The starting design is an antibody Fv with no settled position on its target, an extensin family protein from Paroceanicella profunda: the prediction cannot place it with confidence. All structures and binding effects described here are computed, and nothing has been measured.

Target sequence: MICDDPRLSGQAVTQIVSAEPGCGIAQPVRVTEVSGVRLSRPITVNCRLASRLADWMEDSAVPAALSLGTELVSVDTVASYSCRPRNNRAGAKVSEHGRGNAVDIAAFNLANGRQVTVLEGWQSGRDRPFLAALHKRACGPFGTVLGPNSDRYHRNHFHLDIAEHSNGAYCR

Starting design: VH: QVQLQQPGAELVKPGASVKLSCKASGYNFKYHGMNWVKQRPGQGLEWIGNVFPISGKANYNEKFKNKATLTVDTSSSTAYMQLSSLTSDDSAFYYCVRRRVTRFDYWGQGTLVTVSA VL: EIVMTQAAPSVPVTPGESVSISCRSSKSLLDKVGDSELNWFLQRPGQSPQLLIYRASKRFSGVPDRFSGSGSETAFTLRTSRVEAEDVGVYYCMQGLELPHTFGSGTKLELK

This is the structural model for those sequences.
């Protein structure tokens, strides 16, 4: 148990310190499983992000798979801590990944053998309703939710971060 | 604490039907699949099927699809299995089993069904 | 469907000894994240089965640490060290990878 949250499996890891302003995590955790759902690659994040991911998994992703008559076994995590500018554009503001405030998810793996990818599933009449519901319900637990309708950088994954915005959650 | 309560025994006549119950407590019933397993006395285990309470959808082992019907009542946190056209081959223990993700973590104590004239 | 094979129908053991129980599957049990979906259960006399090990090697909550699981893909082993009288019963492996879920035929652990 990490972050005093029984829904989270992983371990505390050494503080991440960076010379780049806006990067680093004072008390990072390496998370391997969230609300019973395994992560394809462990993520390195802060506890606040991890707890919000657990909320969304428990309240939205897990029940959505059950509604399809199957179970969510794992998700494909493709980014977490990374000290880089937003969308890798030189001169852009450092992304929330630089604070351990973000995770990128590309796919959802189901116990019936199906994999629902964001890239292909968003274009699929069969899989779009599942993905759209998960995207919509991420708005609230997360302050920023980006996906295929947001811009060209997010066609193949959901970006979920806990940034606070003055006008409420930014969900595209 | 998680509990799955099943009646201890059912005595039924050949050709009849029986509806077995499994009352769940100690967890959120709708977020876990309920599975049913058959065990003839002194023998091994066979998976019958499952039902997902949130949707009511069920999956059946082909061997049992014309024998068993799996349903749920989410308001009472109870899963049901109806066995039809009973024969002596249906005499067995029947367990309900909770599944979370990949593990059958909690088992009921089983209902012994005896089919006898 | 996936066939689960437990070759030994029984294993006699003296209390305090270590014992291993084997299980093989007709198909790899690896899931998409690289875990083998293999469960081990113990059924004591007169009781329902109880979960001991999941994902081939993970001990379920409350299971004594003398129980361990190993193996991957198609070949699996349950070990118990320092066998106690309460360990008597039938041990089943089960695959949870695909439907229908299937069990091995069981291995009975008997005290000499």
């Amino acid at each position: 148990m990490i972050c005093d949250d029984p829904r989270l499996s992983g371990q505390a890891v050494t503080q991440i310190v960076s010379a780049e302003p806006g990067c680093g995590i004072a008390q990072p955790v390496r998370v391997t499983e969230v609300s019973g759902v395994r992560l394809s690659r462990p993520i390195t994040v802060n506890c606040r992000l991890a707890s919000r991911l657990a909320d969304w998994m428990e309240d939205s992703a897990v029940p959505a798979a059950l509604s399809l008559g199957t179970e969510l076994v794992s998700v494909d995590t493709v980014a977490s801590y990374s000290c880089r500018p937003r969308n890798n554009r030189a001169g852009a503001k450092v992304s929330e990944h630089g604070r351990g405030n973000a995770v990128d998810i590309a796919a959802f793996n189901l116990a019936n053998g199906r994999q629902v990818t964001v890239l292909e599933g968003w274009q699929s009449g069969r899989d779009r309703p599942f993905l759209a519901a998960l995207h919509k319900r991420a708005c609230g637990p997360f302050g920023t939710v980006l996906g295929p309708n947001s811009d060209r950088y997010h066609r193949n994954h959901f970006h979920l971060d806990i940034a606070e915005h003055s006008n409420g959650a930014y969900c595209r | 604490q998680v509990q799955l309560q099943q009646p201890g025994a059912e005595l039924v006549k050949p050709g009849a039907s029986v509806k077995l119950s499994c009352k769940a407590s100690g967890y959120n019933f709708k977020y876990h699949g309920m599975n049913w397993v058959k065990q003839r006395p002194g023998q091994g285990l066979e998976w019958i099927g499952n039902v997902f309470p949130i949707s009511g959808k069920a999956n059946y082992n082909e061997k049992f699809k014309n024998k068993a019907t799996l349903t749920v009542d989410t308001s009472s946190s109870t899963a049901y299995m109806q066995l039809s056209s009973l024969t002596s081959d249906d005499s067995a223990f029947y367990y309900c089993v909770r599944r979370r993700v990949t593990r059958f973590d909690y088992w009921g104590q089983g209902t012994l069904v005896t089919v006898s004239a | 469907e996936i066939v689960m094979t437990q070759a030994a129908p029984s294993v006699p053991v003296t209390p305090g000894e270590s014992v291993s129980i084997s299980c093989r599957s007709s198909k790899s049990l690896l899931d998409k994240v690289g875990d083998s979906e293999l469960n081990w259960f113990l059924q004591r006399p007169g009781q329902s089965p109880q979960l001991l090990i999941y994902r081939a090697s993970k001990r379920f909550s409350g299971v004594p640490d003398r129980f361990s699981g190993s193996g991957s893909e198609t070949a699996f082993t349950l070990r118990t060290s320092r066998v106690e009288a309460e360990d008597v019963g039938v041990y089943y492996c089960m695959q949870g990878l695909e439907l229908p879920h299937t069990f091995g035929s069981g291995t009975k652990l008997e005290l000499k």

Binder residues are marked HC for the heavy chain or LC for the light chain, and numbering runs sequentially along each chain instead of following an antibody scheme. Each variant is compared with the reference, meaning the best design so far.

## Variant 1: HC F52P

HC Phe52, an aromatic residue in CDR-H2 with no assignable contacts in the starting design, becomes proline. Predicted binding is reduced, and the placement stays uncertain. Proline removes a broad hydrophobic surface and restricts the backbone, either of which could account for the loss.

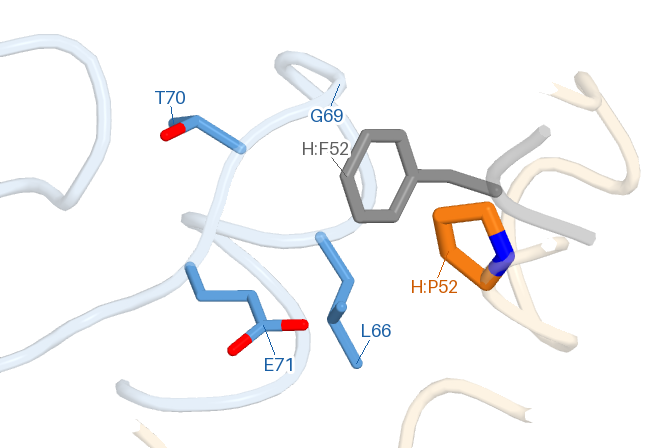
HC F52P, with the old side chain in gray, the new one in orange, and target Leu66, Gly69, Thr70 and Glu71 in blue. In every panel, a dashed line is a polar contact in that particular model; the text follows the consensus of the predictions, so the two can differ.

## Variant 2: LC D35Y

In CDR-L1, the small, acidic LC Asp35, whose partners are likewise unknown, gives way to a bulky, neutral tyrosine. The mutation is predicted to be harmful. No reliable pose emerges to show whether the lost charge or the added bulk is responsible.

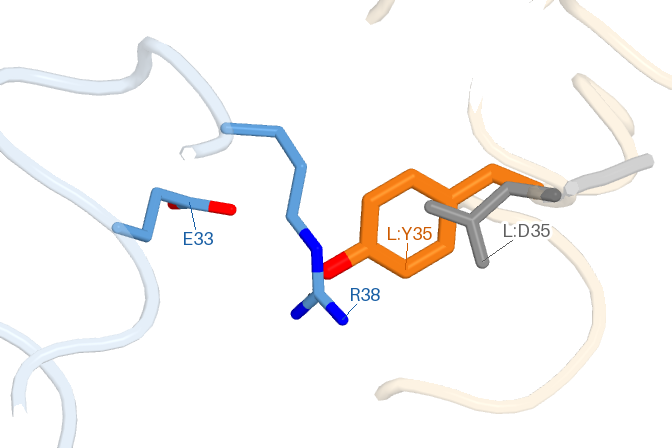
LC D35Y beside target Glu33 and Arg38.

## Variant 3: LC R55K

Lysine replaces LC Arg55 in CDR-L2, keeping the positive charge but exchanging a flat guanidinium group for a compact amine. Predicted binding is weaker. With neither design placed securely, contacts offer no explanation, though charge alone seems not to be what this position contributes.

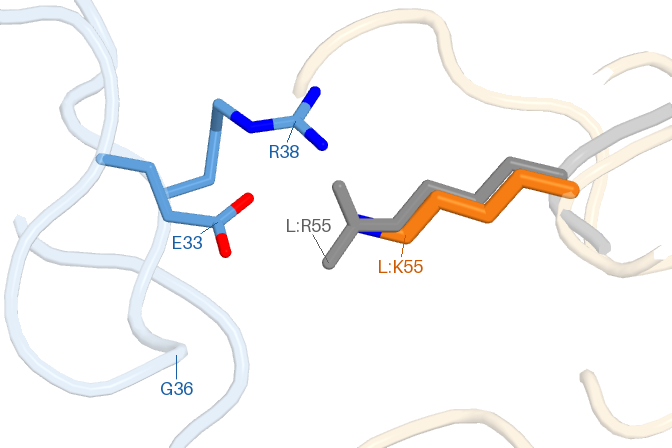
LC R55K with target Glu33, Gly36 and Arg38.

## Variant 4: HC I54H, R100N and V101N

This variant puts histidine at HC Ile54 in CDR-H2 and asparagines at HC Arg100 and Val101 in CDR-H3. Together, the mutations reduce predicted binding, and the pose remains unresolved. Making two hydrophobic side chains polar may cost packing, but the effects cannot be separated.

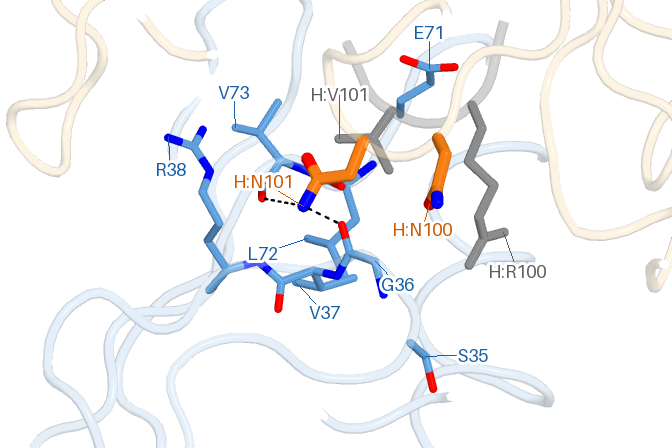
HC V101N and R100N near target Ser35 to Arg38 and Glu71 to Val73.

## Variant 5: HC F52L

HC Phe52 now becomes leucine, which is hydrophobic but has no ring. Predicted binding is weaker, so the starting design remains the reference. There are still no trustworthy contacts, but the losses with both leucine and proline suggest that the size or flat shape of phenylalanine matters.

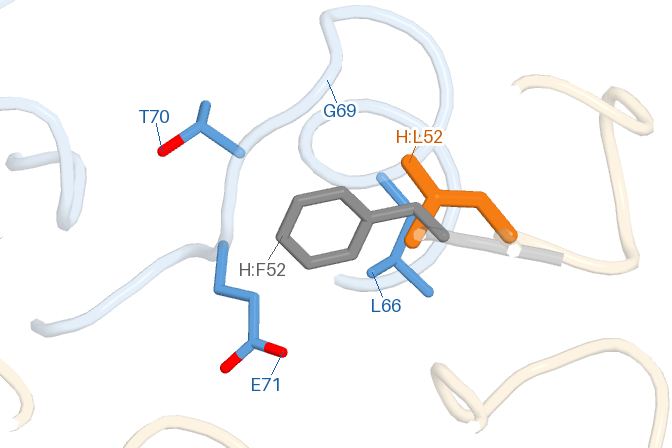
HC F52L alongside target Leu66, Gly69, Thr70 and Glu71.

## Variant 6: HC R99Q

In CDR-H3, the long, positively charged HC Arg99, which has no defined partner, becomes a shorter, neutral glutamine. The modelled interface improves greatly, and this variant becomes the reference.

The Fv now takes up a confident pose, with HC Gln99 lying against Glu71 in a target loop and hydrogen bonding to it. Arginine might seem the natural partner for a glutamate, but opposite charges help only if the geometry works. A plausible reading is that arginine is too large for this spot, while glutamine places a hydrogen bond donor at a suitable distance.

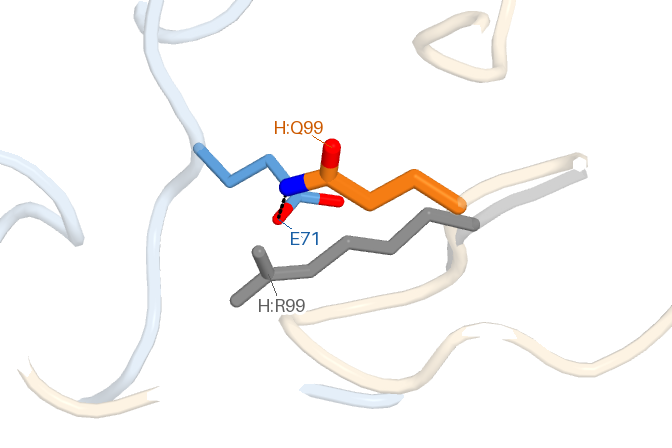
HC R99Q and target Glu71.

## Variant 7: HC Y31H, R100I and V101S

HC Tyr31 in CDR-H1, which rests on Pro63 and Leu66 of a target helix, becomes histidine. In CDR-H3, isoleucine replaces HC Arg100, which only grazes target Glu71, and serine replaces HC Val101, which makes a backbone hydrogen bond to that glutamate.

Predicted binding is much weaker, and the confident pose is lost. The smaller, polar histidine may cover the hydrophobic helix surface poorly, and the other two mutations may disturb how CDR-H3 presents its backbone. No single mutation can be blamed.

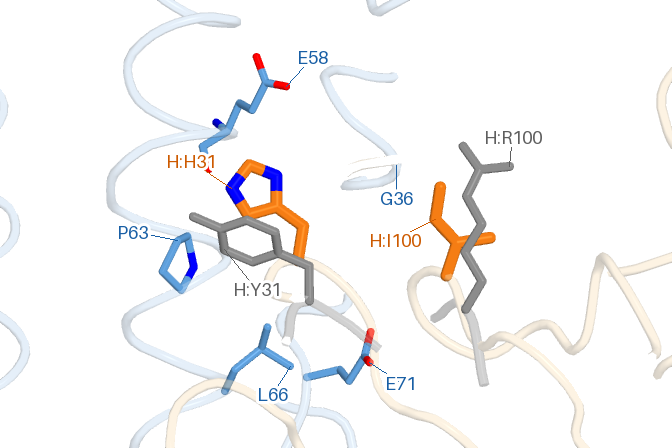
HC Y31H and R100I with target Gly36, Glu58, Pro63, Leu66 and Glu71.

## Variant 8: HC F52W and K57R, LC K32R

Tryptophan replaces HC Phe52, which in the reference lies across target Leu66, Gly69, Thr70 and Glu71. Arginines replace HC Lys57 in CDR-H2, which touches target Gly69, and LC Lys32 in CDR-L1, which meets target Asn109 and Gln115.

The combination is predicted to be very harmful, and the Fv can no longer be placed reliably. Each mutation keeps its chemical class while adding bulk, so crowding is a reasonable guess. The tryptophan is one suspect, although it is not tested alone.

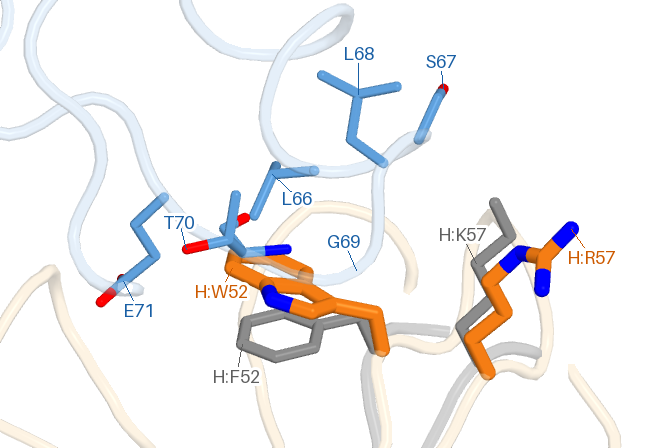
HC F52W and K57R, overlaid on the reference pose, with target Leu66 through Glu71.

## Variant 9: HC Y31M

HC Tyr31, the ring against target Pro63 and Leu66, changes to methionine. Predicted binding is improved, and the mutation joins HC R99Q in the reference.

Methionine contacts the same helix residues. Both are nonpolar, and a flexible hydrophobic chain probably follows their contours better than a rigid ring tipped with a hydroxyl.

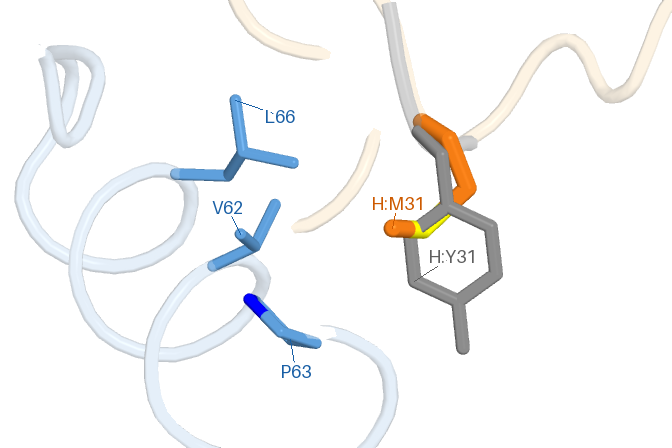
HC Y31M next to target Val62, Pro63 and Leu66.

## Variant 10: HC K57I and F104L, LC E37I

HC Lys57, now touching target Leu68 and Gly69, becomes isoleucine. HC Phe104 in CDR-H3, with no consistent target contact, becomes leucine. LC Glu37 in CDR-L1, which forms a salt bridge with target Arg38, becomes isoleucine. Predicted binding is stronger, and all three mutations are carried forward.

HC Ile57 keeps the same neighbors, HC Leu104 still has no regular partner on the target, and LC Ile37 merely brushes target Arg38. The design therefore gains despite losing a salt bridge. Isoleucine may suit the nonpolar surface at target Leu68 better than lysine does, but the credit belongs to the set.

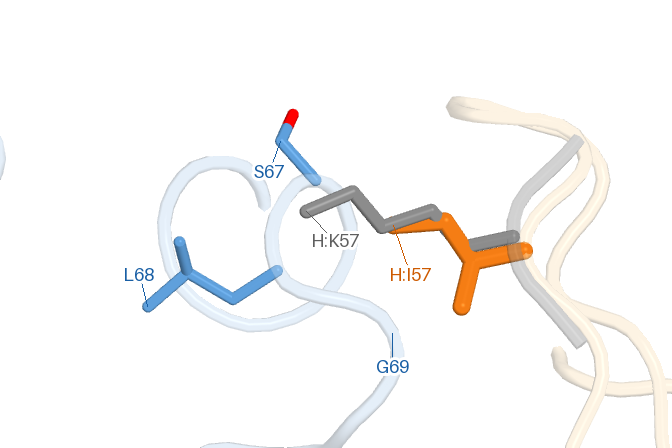
HC K57I beside target Ser67, Leu68 and Gly69.

## Variant 11: HC S55R and V101L, LC L97V

Arginine replaces HC Ser55, which sits against target Ser67 from CDR-H2. Leucine replaces HC Val101, which touches target Val73 and makes its backbone hydrogen bond to Glu71. In CDR-L3, valine replaces LC Leu97, which just reaches target Ala111. Predicted binding is essentially unchanged, and the reference stays.

HC Arg55 still meets target Ser67. HC Leu101 keeps the backbone bond but leans on target Gly36 instead of Val73. LC Val97 skims target Ala111 and Gly113, and HC Thr102 gains contact with Ala111. These shifts may be too minor to matter, or may cancel out.

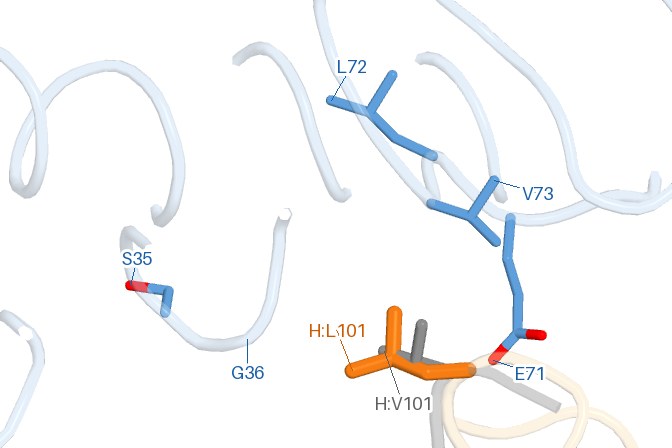
HC V101L with target Ser35, Gly36, Glu71, Leu72 and Val73.

## Variant 12: HC S55R

Here the arginine is tried alone at HC Ser55, next to target Ser67. It is predicted to be harmless but brings no clear gain, and is not kept. The contact with target Ser67 persists, while HC Val101 loses its packing against target Val73. Tolerance of so much extra bulk suggests that HC position 55 has open space beside it.

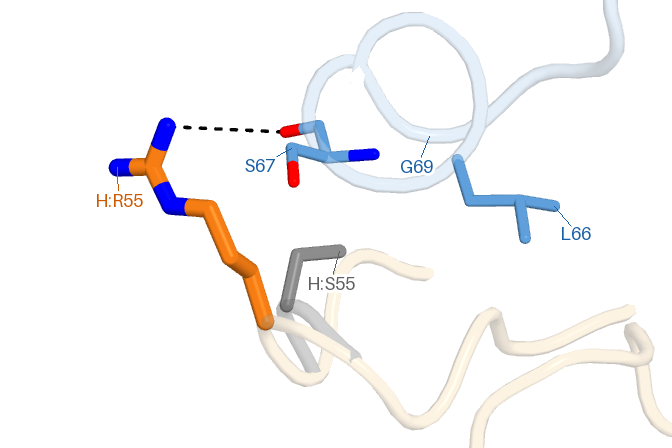
HC S55R near target Leu66, Ser67 and Gly69.

## Variant 13: LC E98Q

LC Glu98 in CDR-L3, which makes no lasting contact with the target, becomes its neutral counterpart, glutamine. Predicted binding stays about the same, and the reference is retained. Glutamine finds no partner either, so this charge probably lies too far from the target to matter.

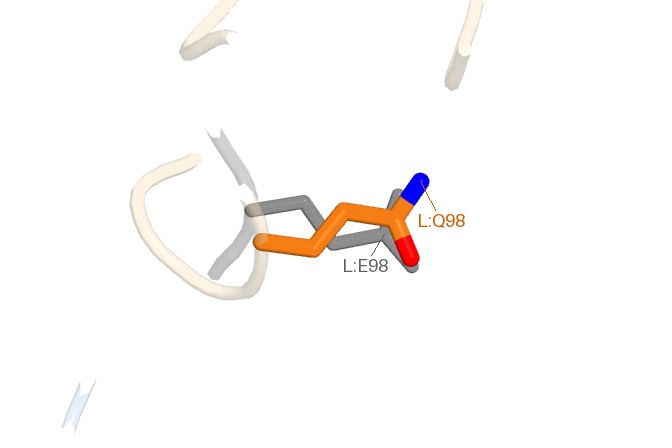
LC E98Q, with no target residue close enough to be drawn.

## Variant 14: LC R55W

Tryptophan replaces LC Arg55, which forms a salt bridge with target Glu33 and lies against target Arg38, bringing two positive charges close together. The swap leaves predicted binding about level and is not adopted.

Tryptophan keeps the packing against target Arg38, but the salt bridge and the like-charge pairing both disappear, and LC Asp35 no longer packs against that arginine. The lost attraction and the relieved repulsion may roughly balance. Since lysine fares worse here, albeit in the starting design, a broad, flat group may count for more than a positive charge.

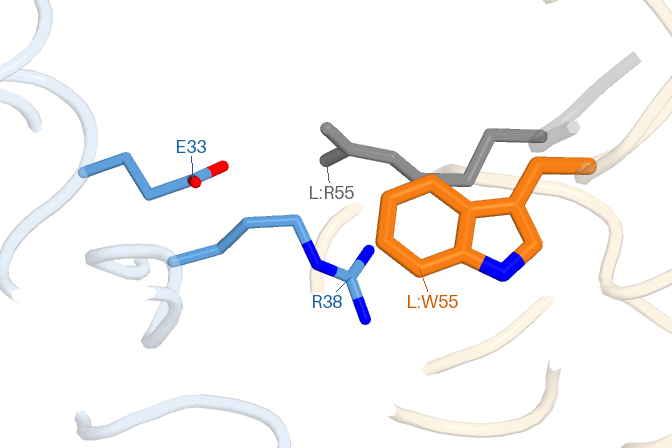
LC R55W with target Glu33 and Arg38.

## The best design and what the target favors

Variant 10 is the best of the series. It carries HC Y31M, K57I, R99Q and F104L together with LC E37I, has a confidently modelled interface, and shows far stronger predicted binding than the start.

Final design: VH: QVQLQQPGAELVKPGASVKLSCKASGYNFKMHGMNWVKQRPGQGLEWIGNVFPISGIANYNEKFKNKATLTVDTSSSTAYMQLSSLTSDDSAFYYCVRQRVTRLDYWGQGTLVTVSA VL: EIVMTQAAPSVPVTPGESVSISCRSSKSLLDKVGDSILNWFLQRPGQSPQLLIYRASKRFSGVPDRFSGSGSETAFTLRTSRVEAEDVGVYYCMQGLELPHTFGSGTKLELK

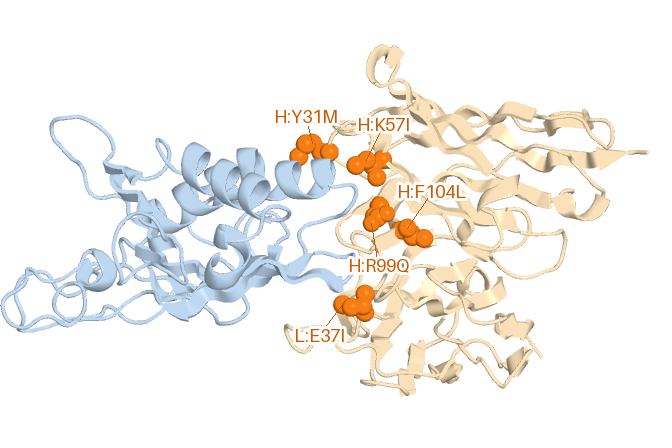
The final complex, with the target in pale blue, the binder in pale orange, and the side chains that differ from the start as orange spheres.

The predictions favor a binder that meets target Glu71 with hydrogen bonds from CDR-H3. Glutamine at HC position 99 is the clearest preference, accompanied by backbone bonds from HC Val101 and Thr102.

Along the target helix and loop from Pro63 to Glu71, they favor hydrophobic side chains of suitable shape: methionine at HC position 31 and phenylalanine at 52. HC Ile54 and Ile57 extend this patch, though their support comes only from combined mutations, and HC Asn59 hydrogen bonds to the backbone of target Gly69. Target Arg38 is met by acidic residues, with salt bridges from LC Asp31 and Asp35, and by packing from LC Val33 and either arginine or tryptophan at LC position 55. There appears to be freedom at HC position 55 and LC position 98.

The predictions argue against arginine at HC position 99, proline or leucine at HC 52, tyrosine at LC 35 and lysine at LC 55. With less certainty about the individual culprits, they also disfavor combinations that enlarge HC Phe52, or that replace HC Arg100 while making HC Val101 polar.